Engineer: The starting design is an antibody Fv against an inner-membrane translocator from Bacillales.

Target: MNEQAKKVYMEKDRYILENNIKPLITEDLIEEHRLNPVGKHSMELDLVLNFLRRNHEVIEGKDLIICTKPHQEWCLGQHPGKRGVPYIVFEKESFGTREEAEHALFLKRLRKHGLID

Starting design: VH: EVQLVESGGGLVQPGGSLRLSCAASGFTFSSYYMNWVRQAPGKGLEWVGEILTRTISYTTHYAESVKGRFTISRDDSKNSLYLQMNSLKTEDTAVYYCARSPTDYKQNGEEYEGLDPWGQGTTVTVSS VL: DIVMTQTPLSLSVTPGQPASISCKSSQSLQEGNSNFTLNWVLQKPGQSPQRLIYEISNRASGVPDRFSGSGSGTDFTLKISRVEAEDVGVYYCMQDRKKNTFGQGTKLEIK

Computed backbone of the complex, before any changes:
Amino acid sequence: MNEQAKKVYMEKDRYILENNIKPLITEDLIEEHRLNPVGKHSMELDLVLNFLRRNHEVIEGKDLIICTKPHQEWCLGQHPGKRGVPYIVFEKESFGTREEAEHALFLKRLRKHGLID
Amino acid sequence: EVQLVESGGGLVQPGGSLRLSCAASGFTFSSYYMNWVRQAPGKGLEWVGEILTRTISYTTHYAESVKGRFTISRDDSKNSLYLQMNSLKTEDTAVYYCARSPTDYKQNGEEYEGLDPWGQGTTVTVSS
Amino acid sequence: DIVMTQTPLSLSVTPGQPASISCKSSQSLQEGNSNFTLNWVLQKPGQSPQRLIYEISNRASGVPDRFSGSGSGTDFTLKISRVEAEDVGVYYCMQDRKKNTFGQGTKLEIK
């Protein structure tokens, strides 16, 4: 995505972020996700998750989960934004379950949007 | 502007315990990985360990020489990093530095900065 | 653990002459689908360590362009094109792939 399109997209999403998403971000919402990262969620958590997933069209530096050892290890990683270039694996950001990795990814996306520190 | 200040060093007997603190200011502490690095008298730098951020569940990693004896923790509300040292040995005698590292390896190139800043260090002496 | 080996451990250089420091890792720092980095740190006499080079070749803010880093895999080099008096100190390489380990250090002196 070029810089002009990115600027327009971010301004539209900034309004939704500030008025609709940010008020939903509470410690209780984050704890809900930690306890059940995959499965049925409250309306509030689903709205936040849908907002975060909607931004998948911005592929530059897209955060994702990479299974590095089947059934044993999941790491956070990143798509570099170019076809044919391998995913980046953050080996220090590793988890023993997919659920732990999902929660970490959720927190990373919240931080990237300025919704948590 | 950006500062790290270590404290808590002192003289302790072998087998004893000591807790070091590192006070951070001038940056958003909760957004950075933090490290402890030590330097024995007349020797080179030795990495002691690291603690990651809340996003990564405050995961810690340690050098083998201290694993099981040292515990790193952080309190983001107090902008503070800690090193709990138990079962101290004479070879743990060193100046202990805290140092900041970036959270994301792949931000823009100007943000891949290694360990920066470093504190001024606090001295731990383990002696009979 | 990844062992970092520096050579030479000591260097005495005439002002204006070049200097070169080698750093070798016991395992590749660019293995697989990950980009890990080698960093260079300088400790001047009586001071805390300070960053010098990050991600193999990027100079930290305020570092003169006479410093350059290069290398890949297991072999990395720090070069100073013309050594100056202010460059004295101990230079360390550091890897951050696994458990952030340092080389032994290279002491640079002016003769």
């Amino acid at each position: 995505m070029n810089e002009q399109a990115k600027k327009v997209y971010m301004e539209k999403d900034r309004y939704i972020l500030e008025n609709n998403i940010k008020p939903l971000i509470t410690e209780d919402l984050i704890e809900e996700h930690r306890l059940n990262p995959v499965g049925k969620h409250s309306m509030e958590l689903d709205l936040v998750l849908n907002f975060l997933r909607r931004n998948h069209e911005v592929i530059e530096g897209k955060d994702l989960i990479i299974c590095t050892k089947p059934h044993q290890e999941w790491c956070l990683g990143q798509h570099p934004g170019k076809r044919g270039v391998p995913y980046i694996v953050f080996e220090k950001e590793s988890f023993g379950t997919r659920e732990e990795a999902e929660h970490a990814l959720f927190l990373k996306r919240l931080r990237k949007h300025g919704l948590i520190d | 502007e950006v500062q790290l200040v270590e404290s808590g060093g002192g003289l302790v007997q072998p087998g004893g315990s000591l807790r070091l603190s590192c006070a951070a200011s001038g940056f958003t502490f909760s957004s950075y990985y933090m490290n402890w690095v030590r330097q024995a008298p007349g020797k080179g730098l030795e990495w002691v360990g690291e603690i990651l951020t809340r996003t990564i569940s405050y995961t810690t990693h340690y050098a083998e020489s201290v694993k099981g004896r040292f515990t790193i923790s952080r309190d983001d509300s107090k902008n503070s990093l800690y090193l709990q040292m138990n079962s101290l040995k004479t070879e743990d005698t060193a100046v202990y530095y805290c140092a900041r590292s970036p959270t994301d390896y792949k931000q823009n190139g100007e943000e891949y900065e290694g360990l920066d800043p470093w504190g001024q260090g606090t001295t731990v002496t383990v002696s009979s | 653990d990844i062992v970092m080996t520096q050579t030479p451990l000591s260097l005495s250089v005439t002002p204006g002459q070049p200097a070169s420091i080698s750093c070798k890792s016991s395992q590749s720092l660019q293995e697989g689908n990950s980009n890990f980095t080698l960093n260079w740190v300088l400790q001047k006499p009586g001071q805390s360590p300070q960053r010098l080079i990050y991600e193999i070749s990027n100079r930290a803010s305020g570092v003169p362009d006479r410093f350059s880093g290069s290398g890949s895999g297991t072999d990395f080099t720090l070069k100073i094109s013309r050594v100056e008096a202010e460059d004295v100190g101990v230079y360390y390489c550091m890897q951050d792939r696994k458990k952030n380990t340092f080389g032994q250090g290279t002491k640079l002196e002016i003769k």

How does it sit?

Analyst: All structures and binding changes here are computed predictions, not measurements. Numbering runs sequentially along each chain. Target K92 is surrounded by heavy E50, L52 and H61 and light N100. Beside it, heavy Y33 hydrogen-bonds to target E93, and light R97 forms a salt bridge with target E91. Heavy CDR-H2 also reaches the target's helices.

Engineer: One candidate pairs heavy I56T with light N35D. Heavy I56, in CDR-H2, rests against target E93 and F95; light N35, in CDR-L1, has no steady contact. How does that look for binding?

Analyst: Promising: predicted binding improves, making this the current lead. The threonine keeps both contacts, and the aspartate grazes target I88 and F90. A smaller, polar side chain may suit the charged target E93, but neither mutation is isolated.

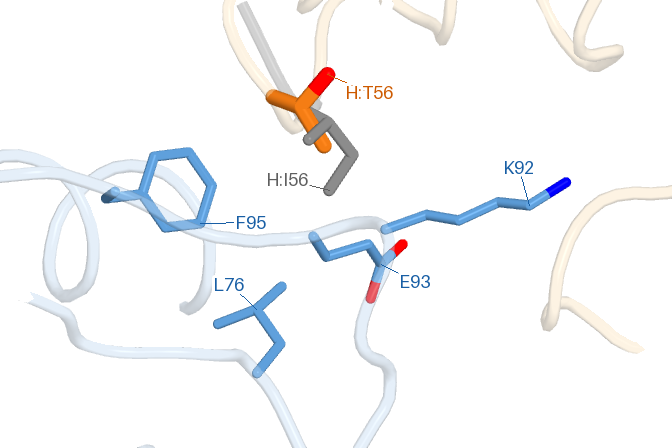
Heavy I56T, with the old side chain gray, the new one orange, and target L76, K92, E93 and F95 blue. Here and below, any dashes link polar atoms that lie close in one sampled model; only those that persist from model to model count as bonds in the text.

Engineer: Heavy T56I restores isoleucine against target E93 and F95, while heavy Q107G removes a CDR-H3 side chain with no regular partner. Would binding be better or worse?

Analyst: Far worse, by prediction, with no reliable placement on the target. Glycine may loosen the loop, though the reversion could also contribute.

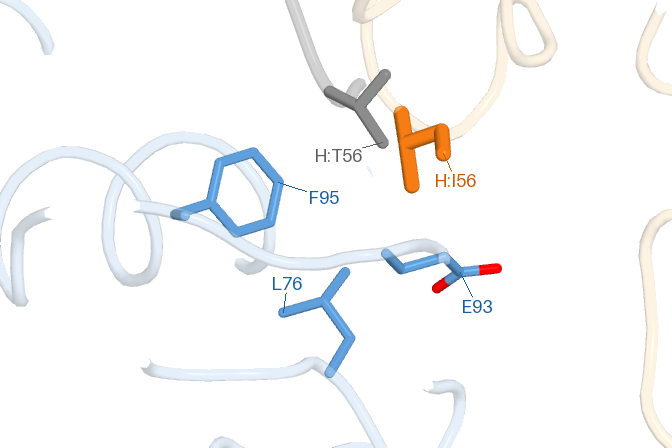
Heavy T56I beside target L76, E93 and F95.

Engineer: Light N100, in CDR-L3, hydrogen-bonds to target K92. Does light N100W make a better or a worse binder?

Analyst: A much worse one is predicted. No convincing complex emerges; tryptophan probably loses the hydrogen bond and crowds the lysine.

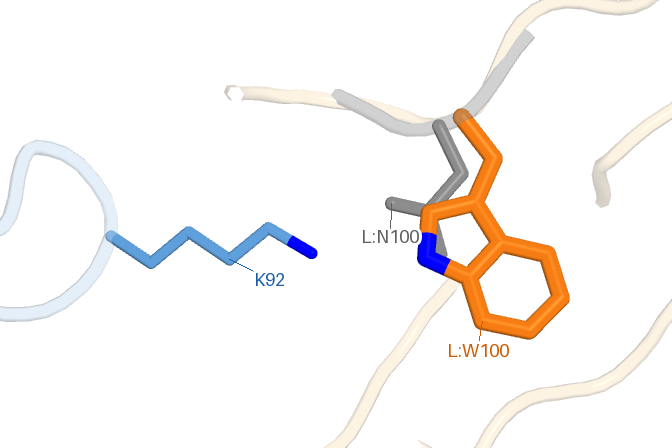
Light N100W overlaid on the earlier pose, with target K92.

Engineer: Heavy R54, in CDR-H2, forms a salt bridge with target E27. Does heavy R54H enhance binding?

Analyst: No, it reduces predicted binding, and the placement becomes uncertain. Histidine is shorter and mostly neutral, so it likely cannot maintain that bridge.

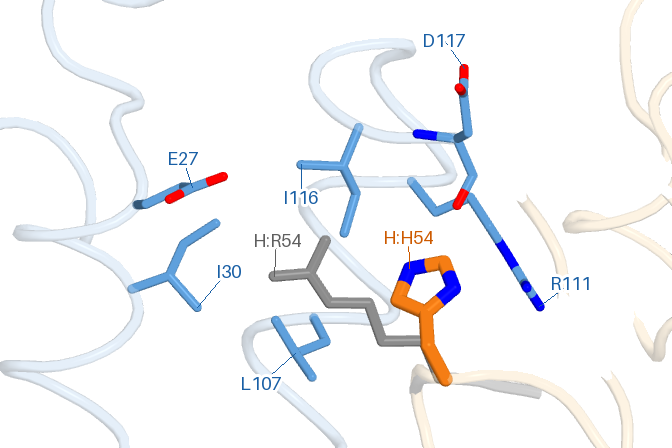
Heavy R54H among target E27, I30, L107 and R111.

Engineer: Heavy L52, in the same loop, lies against target K92. How does heavy L52T look?

Analyst: Poor; computed binding deteriorates sharply, leaving no trustworthy arrangement. Leucine probably covers the lysine's hydrocarbon stem in a way that short, polar threonine cannot.

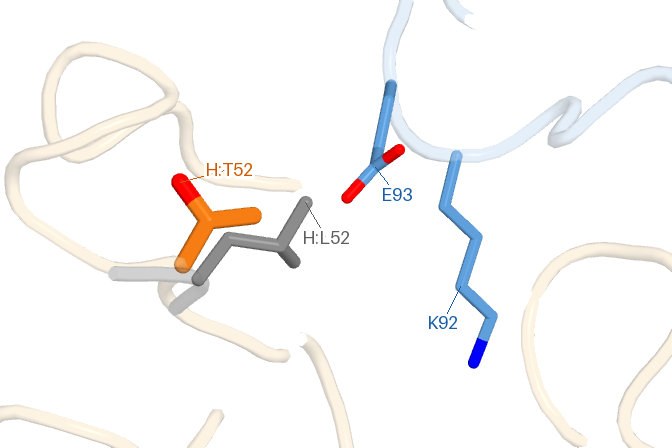
Heavy L52T overlaid on the earlier pose, with target K92 and E93.

Engineer: Light D35 only brushes target I88 and F90. Would the antibody bind better or worse after light D35Y?

Analyst: Better, the prediction says, and this becomes the current lead. Tyrosine settles against both residues, and its backbone hydrogen-bonds to that of target V89. An aromatic ring plausibly suits this hydrophobic patch better than aspartate or the original asparagine.

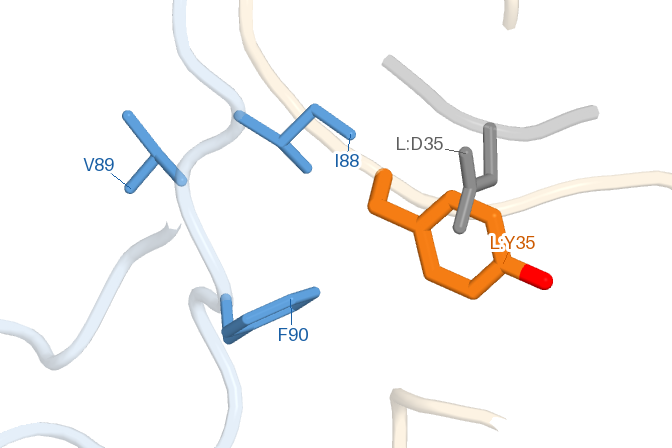
Light D35Y near target I88, V89 and F90, with the old binder overlaid on the new pose.

Engineer: Heavy T53, in CDR-H2, has no consistent target contact. Is the binder better or worse with heavy T53D?

Analyst: Much worse in the model, with no dependable pose. Direct contacts don't explain it; the added charge might disturb a loop whose neighbouring residues engage the target.

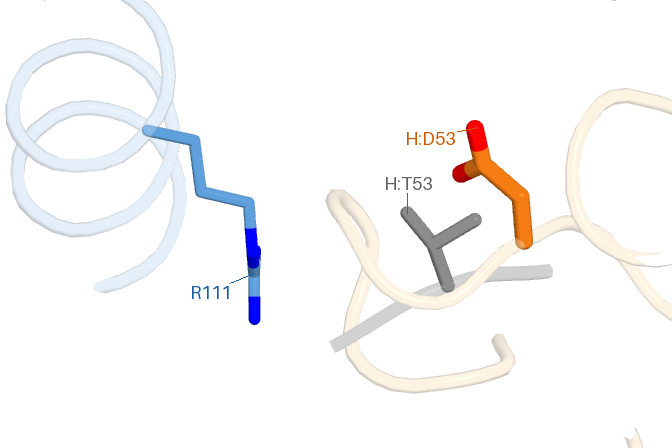
Heavy T53D near target R111.

Engineer: Light K98, in CDR-L3, makes a salt bridge with target E73. Does light K98Q enhance binding?

Analyst: No, expected binding falls steeply, and the complex is unresolved. Glutamine is polar but neutral, which suggests the positive charge matters near this acidic surface.

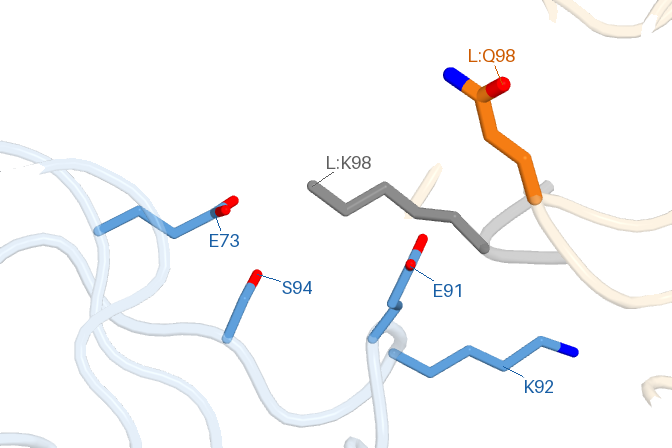
Light K98Q overlaid on the earlier pose, with target E73, E91, K92 and S94.

Engineer: How about light R97N with light K98H? The arginine lies against target E91 and pairs with its charge, while the lysine pairs with target E73.

Analyst: Poor; predicted binding deteriorates greatly, without a credible placement. Both salt bridges are probably lost, though each mutation's share is unknown.

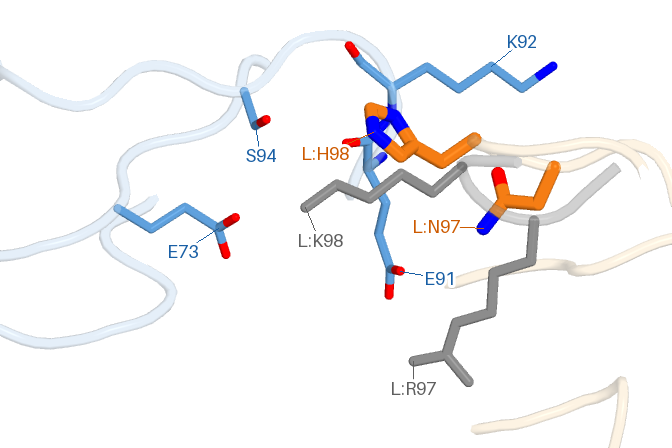
Light R97N and K98H overlaid on the earlier pose, with target E73, E91, K92 and S94.

Engineer: Heavy S31, in CDR-H1, skims target R111, and heavy L52 covers target K92. Better or worse after heavy S31F and L52H?

Analyst: Far worse, as modelled, and the docking is uncertain. Both candidates replacing heavy L52 fare badly, consistent with a need for leucine's nonpolar shape, but the bulky phenylalanine could also hurt.

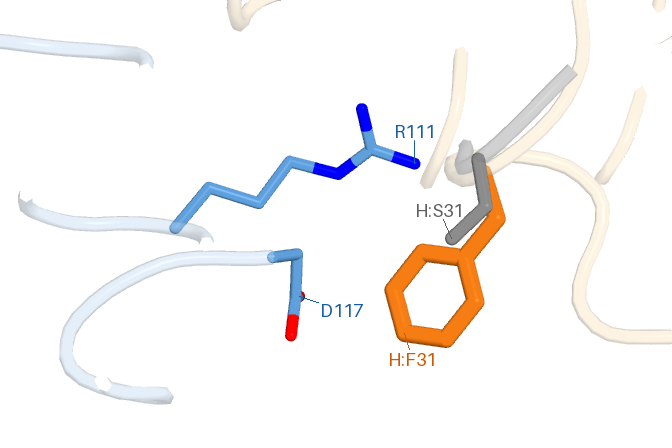
Heavy S31F overlaid on the earlier pose, with target R111 and D117.

Engineer: Heavy T56 touches target E93 and F95. Heavy D104, in CDR-H3, meets target F90 and sits near the like charge of target E93. Do heavy T56K and D104A make a better or a worse binder?

Analyst: A far worse one is expected, with no settled pose. Both changes seem electrostatically friendly to target E93, so lysine's bulk or the loss of aspartate's packing may outweigh that.

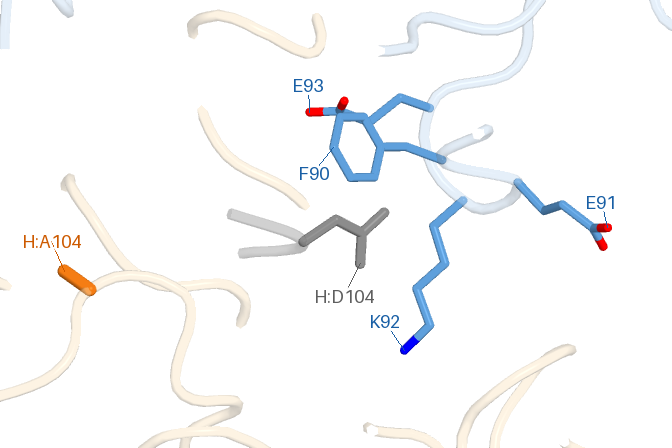
Heavy D104A overlaid on the earlier pose, with target F90, E91, K92 and E93.

Engineer: Heavy E111, in CDR-H3, makes no lasting target contact. Does heavy E111H enhance binding?

Analyst: Yes, it enhances predicted binding and becomes the current lead. Histidine has no steady partner either, but the pose shifts: heavy T55 now meets target R111, heavy E110 meets target F90, and heavy Y112 meets target K92. The benefit appears indirect, perhaps through the loop's shape or reduced negative charge.

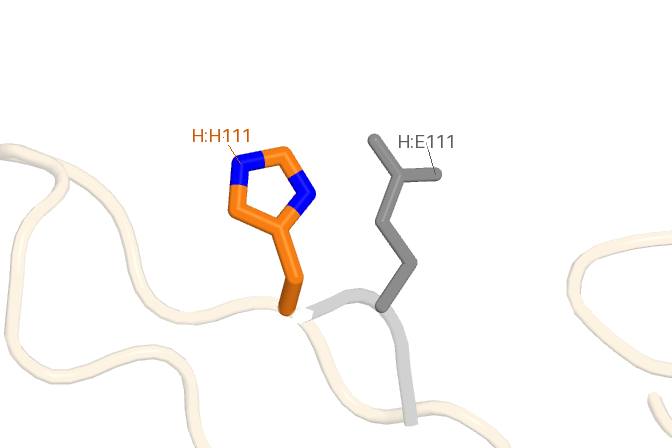
Heavy E111H, with the old binder overlaid on the new pose and no target residue close enough to draw.

Engineer: Heavy G109, in CDR-H3, hydrogen-bonds through its backbone to target Q78. Light N33, in CDR-L1, shares a backbone hydrogen bond with target V89. How do heavy G109L and light N33Y look?

Analyst: Promising: modelled binding improves, and both join the current lead. The leucine nestles against target E60, Q78 and I88, and the tyrosine against target V85. Side-chain packing replaces those hydrogen bonds and probably buries more surface, though either mutation could carry the gain.

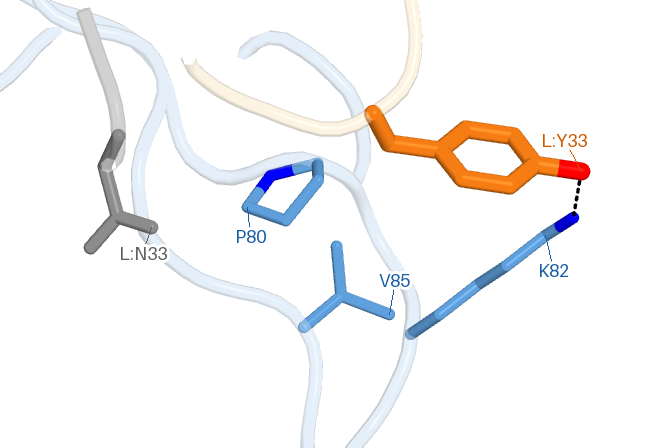
Light N33Y near target P80, K82 and V85, with the old binder overlaid on the new pose.

Engineer: Heavy Y33, in CDR-H1, presses on target K92 and hydrogen-bonds to target E93. Light D96, in CDR-L3, just reaches target K92. Better or worse after heavy Y33L and light D96G?

Analyst: Far worse, by prediction. Both new residues only graze target K92, and the hydrogen bond disappears. Elsewhere, heavy Y105, heavy L109 and light Y35 lose their packing against target K112, Q78 and F90, respectively. Losing the tyrosine may unseat the interface, but glycine could also loosen CDR-L3.

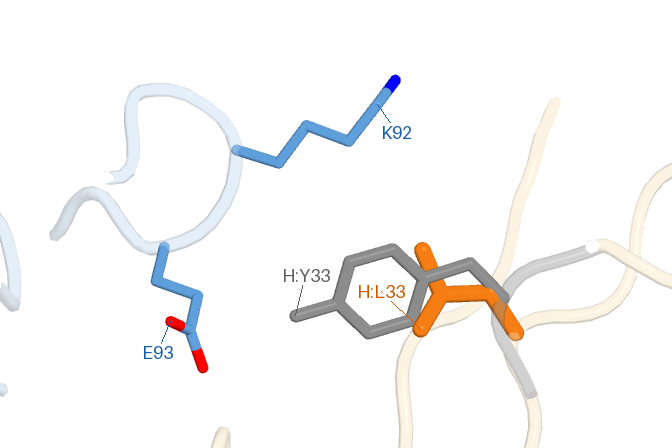
Heavy Y33L beside target K92 and E93.

Engineer: Heavy S31 now hydrogen-bonds to target R111, and the backbone of light K99, in CDR-L3, to target K92. Do heavy S31D and light K99T give a better or a worse binder?

Analyst: A much worse one is predicted, with no clear placement. Aspartate could in principle pair with the arginine, and threonine retains the backbone, so the contacts leave this unexplained.

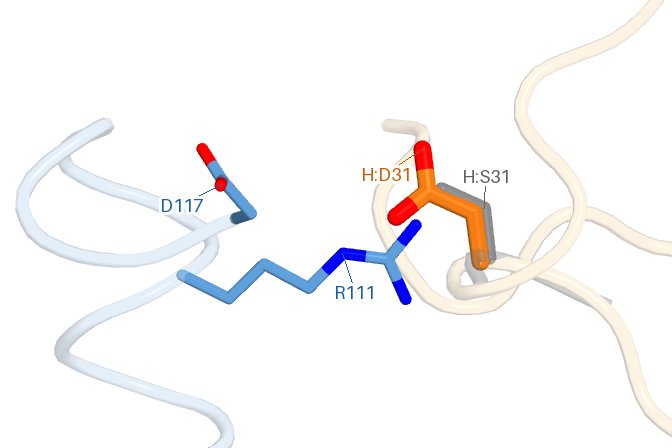
Heavy S31D overlaid on the earlier pose, with target R111 and D117.

Engineer: Which candidate ranks highest overall?

Analyst: The one carrying heavy I56T, G109L and E111H with light N33Y and N35Y. Its predicted binding is far better than the starting design's, and its interface is confidently modelled.

Sequence: VH: EVQLVESGGGLVQPGGSLRLSCAASGFTFSSYYMNWVRQAPGKGLEWVGEILTRTTSYTTHYAESVKGRFTISRDDSKNSLYLQMNSLKTEDTAVYYCARSPTDYKQNLEHYEGLDPWGQGTTVTVSS VL: DIVMTQTPLSLSVTPGQPASISCKSSQSLQEGYSYFTLNWVLQKPGQSPQRLIYEISNRASGVPDRFSGSGSGTDFTLKISRVEAEDVGVYYCMQDRKKNTFGQGTKLEIK

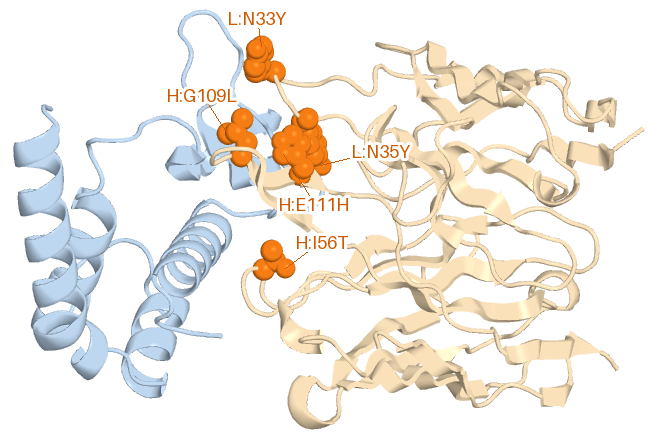
The whole final complex, with the target pale blue, the binder pale orange, and side chains that differ from the start as orange spheres.

Engineer: What does this target want from a binder?

Analyst: The predictions favor enclosing target K92 with an acid at heavy 50, leucine at heavy 52, tyrosines at heavy 33 and 112, and a compact hydrogen-bonding side chain at light 100. They favor positive charges at heavy 54 and light 97 and 98, facing target glutamates. Tyrosines at light 33 and 35 and leucine at heavy 109 appear to suit the patch around target V85, I88 and F90. The best candidate also has small polar residues at heavy 31, 53 and 56, and histidine at heavy 111. The predictions argue against crowding target K92, trimming the side chains around it, or removing those positive charges.